The starting design was a nanobody of 121 residues, modelled against two helical and loop surfaces of a carrier domain-containing protein from Cytophagales. Every structure, like each change in binding, was predicted rather than measured.

The target sequence was: MITHKTNSLRQNIAQLIQQQKGIRTSRILTQSFEQLGFDLVDLIDIILAVEHKFEVTIPDEVPLNSVDDFVSFIKGEGAAAPLAVH

The starting nanobody sequence was: QVQLQESGGGLEQPGGSLRLSCATSGVSFNAPRMGWYRQAPGKQRELVATFDRYGRIKYADFVEGRFTISRDNAKNTVYLQMNGLRPEDTAVYYCHARSLSSETFRLVSYWGQGTQVTVSS

Predicted structure:
Amino acid sequence: MITHKTNSLRQNIAQLIQQQKGIRTSRILTQSFEQLGFDLVDLIDIILAVEHKFEVTIPDEVPLNSVDDFVSFIKGEGAAAPLAVH
Amino acid sequence: QVQLQESGGGLEQPGGSLRLSCATSGVSFNAPRMGWYRQAPGKQRELVATFDRYGRIKYADFVEGRFTISRDNAKNTVYLQMNGLRPEDTAVYYCHARSLSSETFRLVSYWGQGTQVTVSS
């Protein structure tokens, strides 16, 4: 039922967002970024932090409304294709 | 409306120098990432140099310290100083900006039309 890789990745991203924004990980794991009150600058900072930590480049038009959207992108990048120059 | 306009390309000899400019409008210099890409005929567009809103700079390995990216916020201009030019640097050079759409909250790329750099032996 629970995948350890997905859960660990999800927790890591939530902790990264907590470090950026000071919001408890329990809220980050259960609410959308809109529900958390994040503005455009908040999202930019989170995107850059995620790209830096995971050494990825998020392509255009990827939905980024929650922690789970970041998880889905990173899992798909690792599962679907090798990390290429972006 | 976002606009990126490159200039400064041209014909140069190996070992020579060029400075590319990218005049920007409609994009904040706090945009997540801006930089330079290039595309030679028959090849894929590739990163040359980029900086993010925190000032972190990345160069492609082939740059080998020969190029320097910089910006002038007062002029809304991004530069690429190209020294030690080689024939393999021949390509169209594109200015690039990434921004987060306020409507969709998704990343969007903007490109200039490109400026040709030709290095003849």

Residues were numbered sequentially along each chain, without an antibody scheme. In the binder's CDR1, R33 formed a salt bridge with target E51. In CDR2, D52, R53 and Y54 gathered around target L48, with R53 and Y54 also bonding to target D45. CDR3 laid L100, F105 and L107 over a hydrophobic patch comprising target L40, L43, I44, I47 and I58, while its R98, R106 and S109 engaged the acidic target loop around D60. Each candidate was compared with its parent sequence, the best design up to that point.

According to the structural model, R53W, Y54N and L107H together greatly decreased binding. The candidate could not be placed reliably on the target. Removing the side chains that bonded to target D45, or bringing a polar histidine against target I47 and I58, may have been responsible.

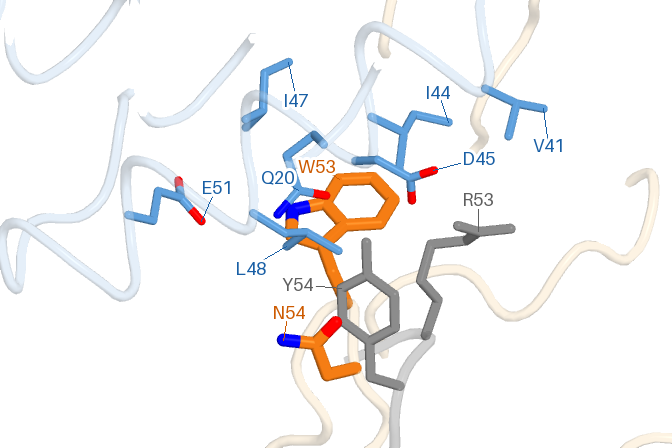
R53W and Y54N are overlaid on the parent pose near target I44, D45 and L48, with old side chains gray, new ones orange and target residues blue. Only one of the repeated predictions is pictured each time, with dashes for its possible hydrogen bonds; the description keeps to bonds found in a majority of the models.

P32L and R53Y, when placed in the parent sequence, shifted predicted binding favorably. Proline had made no lasting contact, whereas leucine reached target I44, I47 and L48. Tyrosine gave up arginine's salt bridge to target D45 and lay against target V41 and I44. Covering the nonpolar helix face apparently outweighed the lost charge pair, and both substitutions were carried forward.

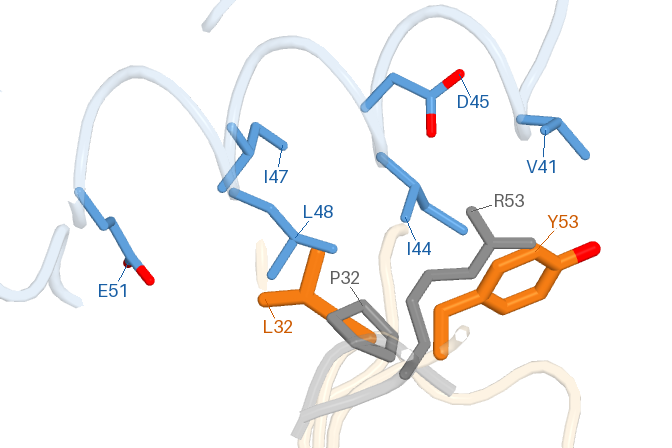
R53Y and P32L are shown with target V41, I44, D45, I47 and L48.

For S102N with R106M, the prediction was essentially unchanged binding, and neither was kept. Binder position 102 still only grazed target L40. Methionine rested on target E61 and P63 as arginine had, suggesting that this contact did not require a positive charge.

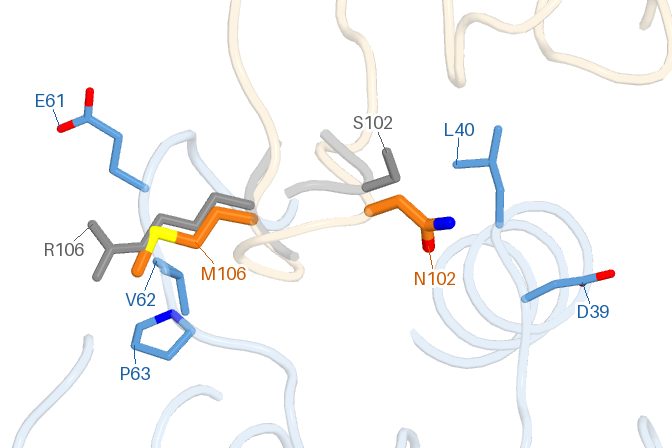
R106M and S102N are shown with target L40, E61 and P63.

In the model, Y53W with S109Y sharply decreased binding, and no dependable pose emerged. Binder S109 had hydrogen-bonded to target D60, where a large ring might not fit, although the bulkier tryptophan beside target V41 and I44 could also have contributed.

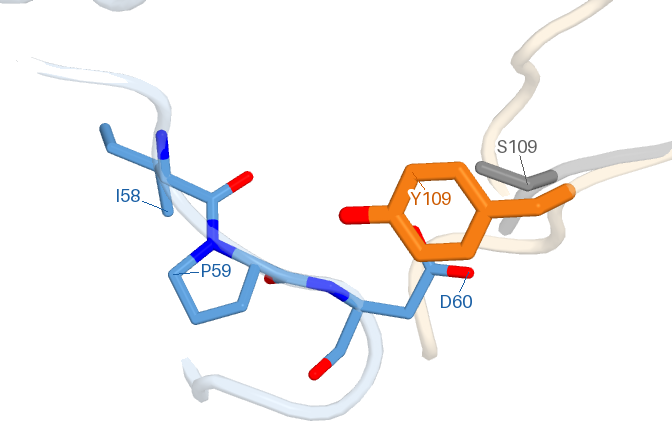
S109Y is overlaid on the parent pose beside target I58, P59 and D60.

Introducing S102V and L107I moved predicted binding in a favorable direction. Valine settled against target L40, which binder N30 now also touched. Isoleucine preserved leucine's contacts with target I47 and I58 and its backbone bond to target E61, while adding target D60 and L64. Fuller nonpolar packing was a plausible explanation, and both substitutions entered the parent sequence.

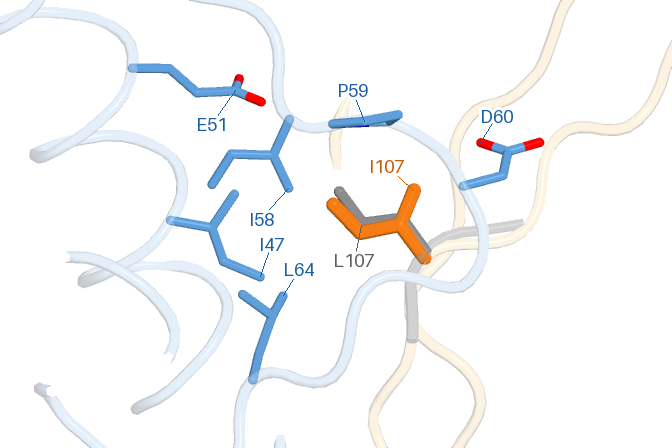
L107I is shown among target I47, I58, D60 and L64.

The computed result for R98K with F105Y was little change in binding. Lysine kept the hydrogen bond to the target I58 backbone but lost the salt bridge to target E51. Tyrosine extended the ring's contact from target L43 to E34 and N65 and gained a backbone bond with target L64. Loss and gain may have cancelled, and the parent was retained.

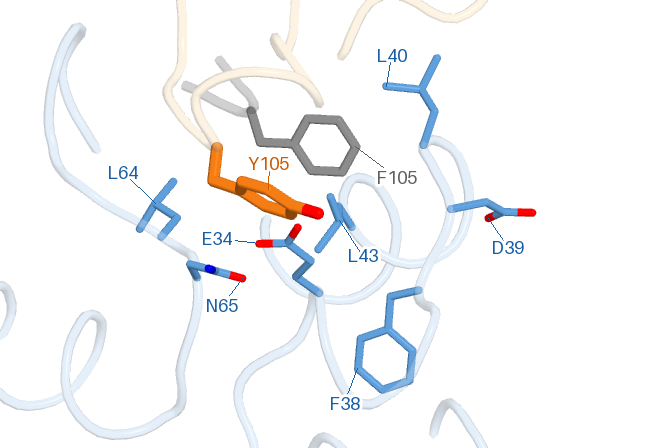
F105Y is shown with target E34, L43, L64 and N65.

The model indicated that Y53M with S109A greatly reduced binding. No trustworthy complex was obtained, but alanine lacked the hydroxyl that serine had offered target D60, and flexible methionine replaced a ring that had covered target I44. Either loss might have mattered.

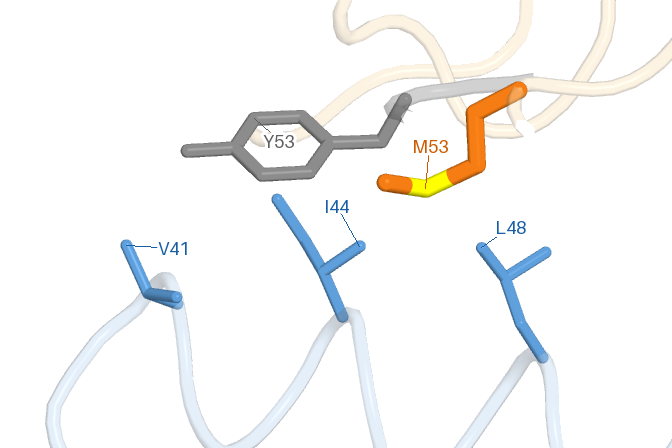
Y53M is shown beside target V41, I44 and L48.

R33K, V108I and S109D, placed together in the parent sequence, shifted predicted binding far downward. Lysine maintained the salt bridge with target E51, and binder position 108 remained peripheral. Aspartate, however, replaced serine's hydrogen bonds to target D60 with a close approach of like charges, and the binder changed position. Repulsion was a likely contributor.

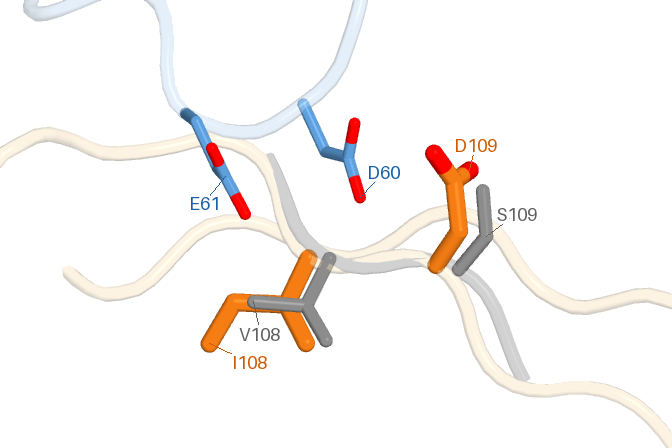
S109D and V108I are shown beside target D60 and E61.

For Y53I, V102T and F105L, the prediction was much weaker binding. Isoleucine still touched target I44, and threonine still touched target L40. Leucine gained a backbone bond to target L64 but lost the ring's contact with target L43. Reduced aromatic surface may have loosened the fit, though no single substitution could be blamed.

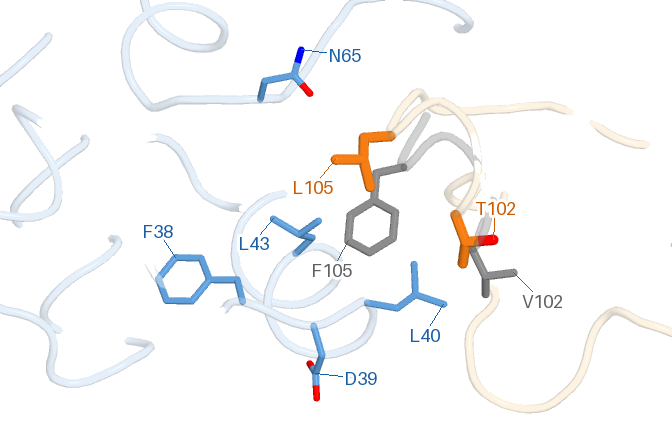
F105L and V102T are shown with target L40, L43 and N65.

According to the model, L32H, Y53R and I107L decreased binding. Histidine exchanged contact with target I47 for a hydrogen bond to target E51, which lost its salt bridge to binder R98. Arginine again paired with target D45, and leucine no longer reached target D60. The new polar bonds seemingly failed to repay what was lost.

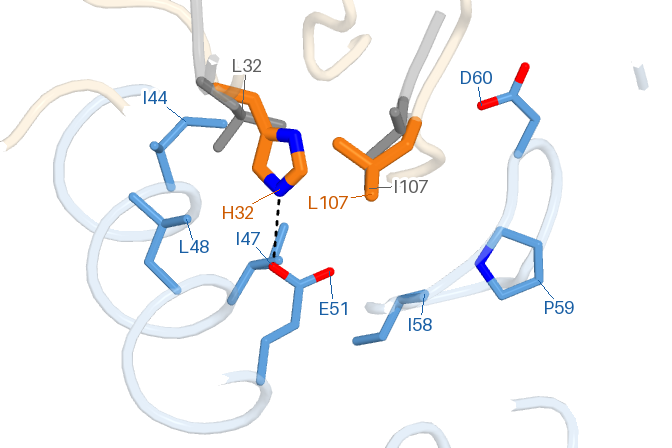
I107L and L32H are shown with target I44, I47, E51, I58 and D60.

M34V, Y54D and V102S, when placed in the parent sequence, left predicted binding about where it was. Binder position 34 made no stable target contact in either form. Aspartate lost tyrosine's hydrogen bond to target D45, and serine largely released target L40. A new hydrogen bond from binder R56 to target H52 may have compensated, but the candidate was not adopted.

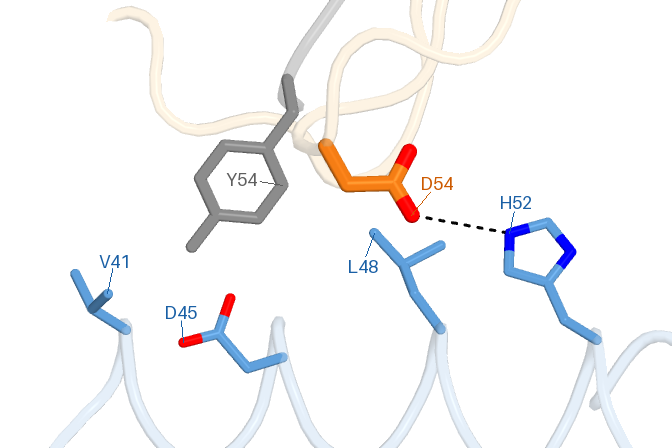
Y54D is shown with target D45, L48 and H52.

With Y53R and I107L, computed binding was sharply down. Arginine regained target D45 but left target I44, while leucine lost target D60 and L64 and the backbone bond to target E61. The preceding candidate with these reversions, which also carried L32H, had preserved the I44 contact and that backbone bond, perhaps explaining its milder decline.

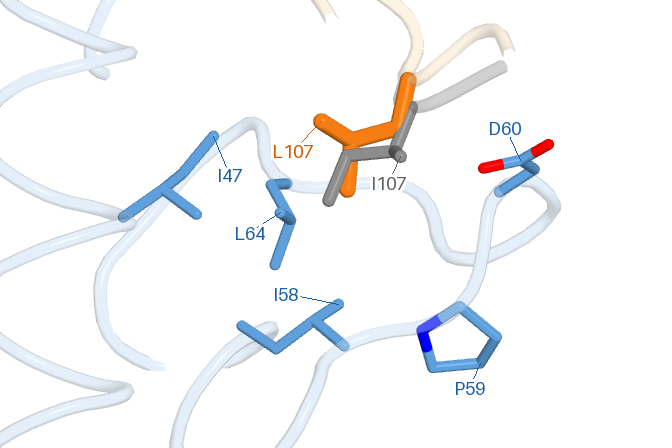
I107L is shown among target I47, I58, D60 and L64.

In the structural model, Y53N, Y54N and R106P severely decreased binding, leaving the pose uncertain. The asparagines removed aromatic cover from target I44 and L48. Proline replaced an arginine bonded to the target E61 backbone and may also have distorted CDR3.

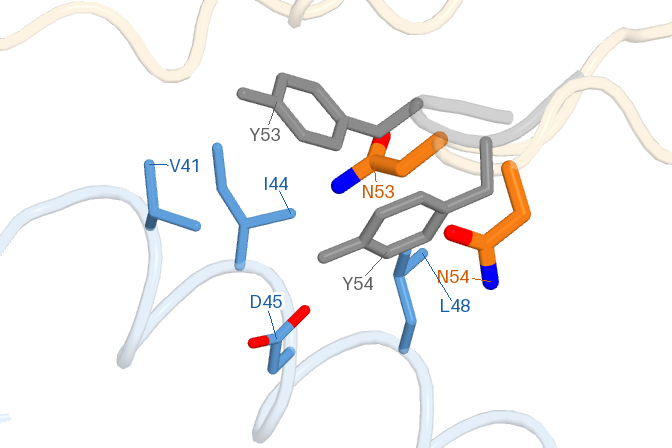
Y53N and Y54N are overlaid on the parent pose near target I44, D45 and L48.

Placing L32W, F105I and S109R in the parent sequence shifted predicted binding very unfavorably. Without a credible pose, the cause remained conjectural. Tryptophan may have crowded target I44, I47 and L48, isoleucine removed the ring from target L43, and arginine, despite its complementary charge, may have been too long to replace serine at target D60.

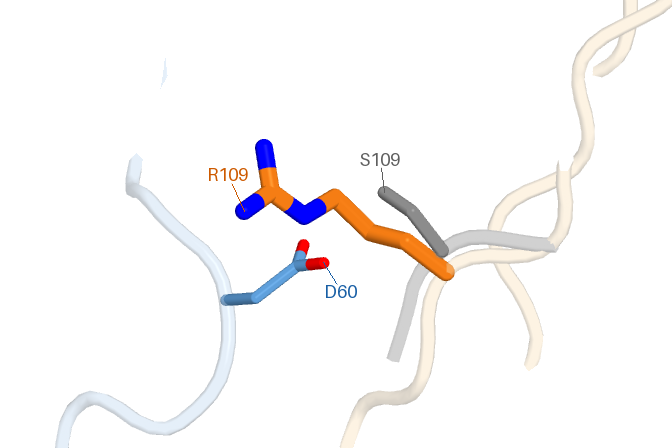
S109R is overlaid on the parent pose beside target D60.

For D52L with F105I, the prediction was a steep fall in binding, again without a reliable pose. Aspartate had touched target L48, so the contacts gave no obvious reason for leucine to be unsuitable. The result was consistent with a preference for an aromatic ring over target L43.

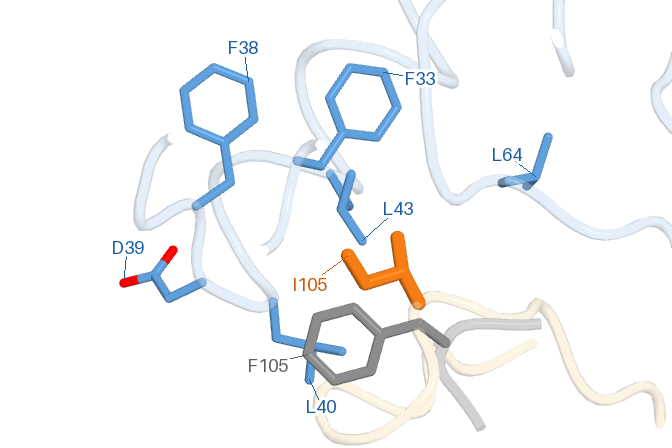
F105I is overlaid on the parent pose near target F38, L40, L43 and L64.

The model indicated that Y53F with S101E decreased binding. Phenylalanine retained target I44 and also touched V41, while glutamate lost serine's glancing contact with target L40. These small changes explained little, although added negative charge may have been unwelcome near an acidic surface.

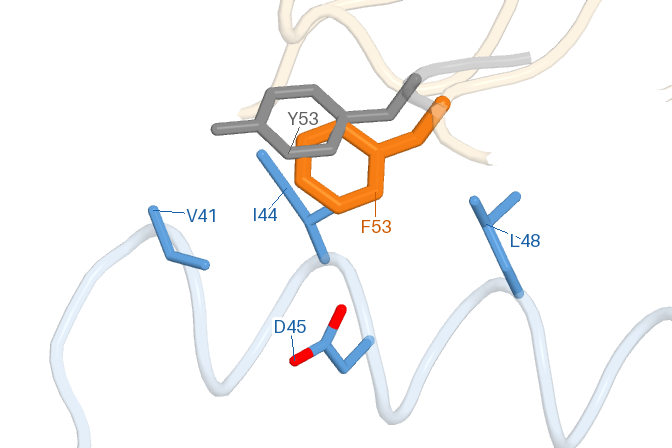
Y53F is shown with target V41, I44, D45 and L48.

D52N, F105Y and I107L, when introduced together, shifted predicted binding favorably. Asparagine stayed against target L48 while removing a negative charge. Tyrosine again added target E34 and N65 and the backbone bond to target L64. Leucine relinquished target I47 and D60 but kept its backbone bond to target E61, and binder R98 lost its salt bridge to target E51. Neutralization and the broader tyrosine contact may have outweighed these losses, and all three substitutions were carried forward.

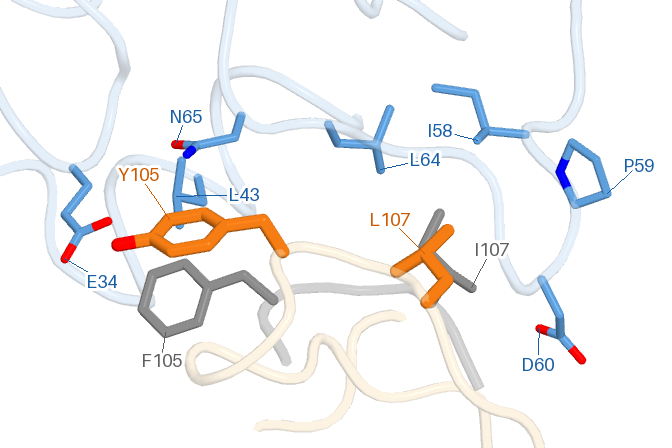
I107L and F105Y are shown with target E34, L43, I58, L64 and N65.

With L100A, Y105F and R106Q, computed binding was far lower, and no convincing arrangement was found. Alanine was probably too short to cover target L40, L43 and I47 as leucine had. The accompanying changes may also have weakened the hold on target E34, N65 and E61.

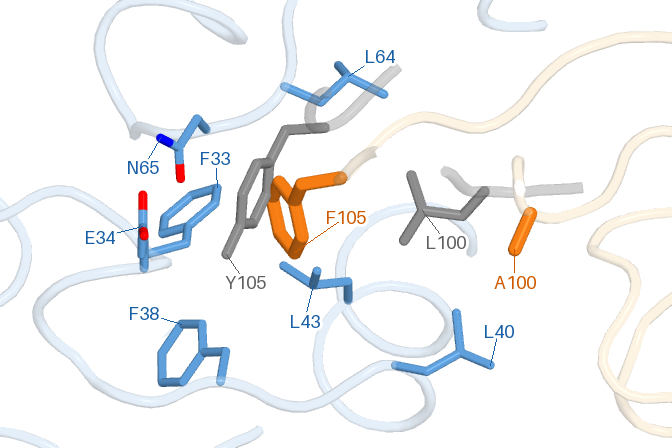
Y105F and L100A are overlaid on the parent pose near target E34, L40, L43 and N65.

According to the structural model, N30W with N52Y greatly decreased binding. Tryptophan kept target L40 and added V41, but tyrosine lost asparagine's contact with target L48, and binder Y54 ceased to rest against target D45. Added bulk may have disturbed the seating of CDR2, although these changes scarcely accounted for so large a decline.

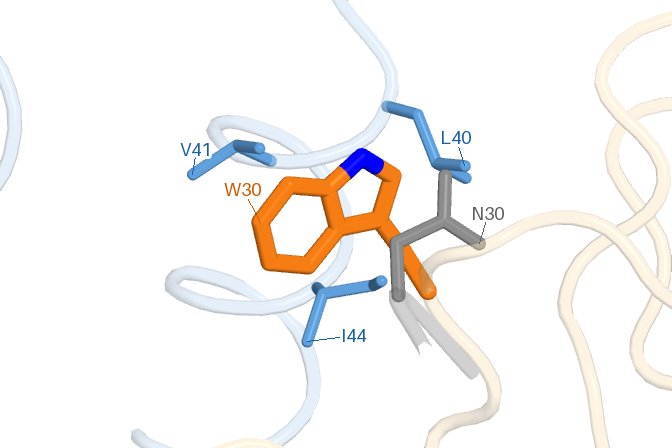
N30W is shown beside target L40, V41 and I44.

The best design overall carried P32L, D52N, R53Y, S102V and F105Y, with position 107 returned to its original leucine. It was predicted to bind far better than the starting nanobody, and its interface was modelled with confidence.

Its sequence was: QVQLQESGGGLEQPGGSLRLSCATSGVSFNALRMGWYRQAPGKQRELVATFNYYGRIKYADFVEGRFTISRDNAKNTVYLQMNGLRPEDTAVYYCHARSLSVETYRLVSYWGQGTQVTVSS

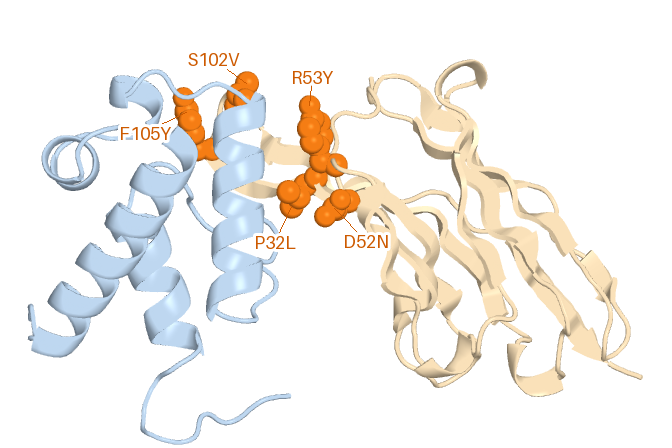
The final complex is shown with the target pale blue, the binder pale orange and side chains differing from the start as orange spheres.

Taken together, the predictions favored hydrophobic cover of the target helix from L40 to L48, supplied by binder L32, Y53, L100 and V102. Every candidate that replaced Y53 fared worse, though always alongside other substitutions, whereas position 102 appeared more tolerant. Along the target loop, the predictions favored an aromatic residue at binder position 105, with tyrosine reaching furthest, and leucine or isoleucine at 107, with its backbone bonded to target E61. Polar anchoring came from binder R33 at target E51, Y54 at target D45, and R98 and the small hydroxyl-bearing S109 at target D60.

Since no substitution was tested alone, the disfavored changes were tendencies. They included replacing binder S109, placing aliphatic residues at 105, truncating L100, and putting large hydrophobic residues at 52, where a compact polar side chain sufficed. Despite the target's acidity, the predictions also favored designs with tyrosine at binder position 53, lying over target I44, above those with an arginine paired to target D45.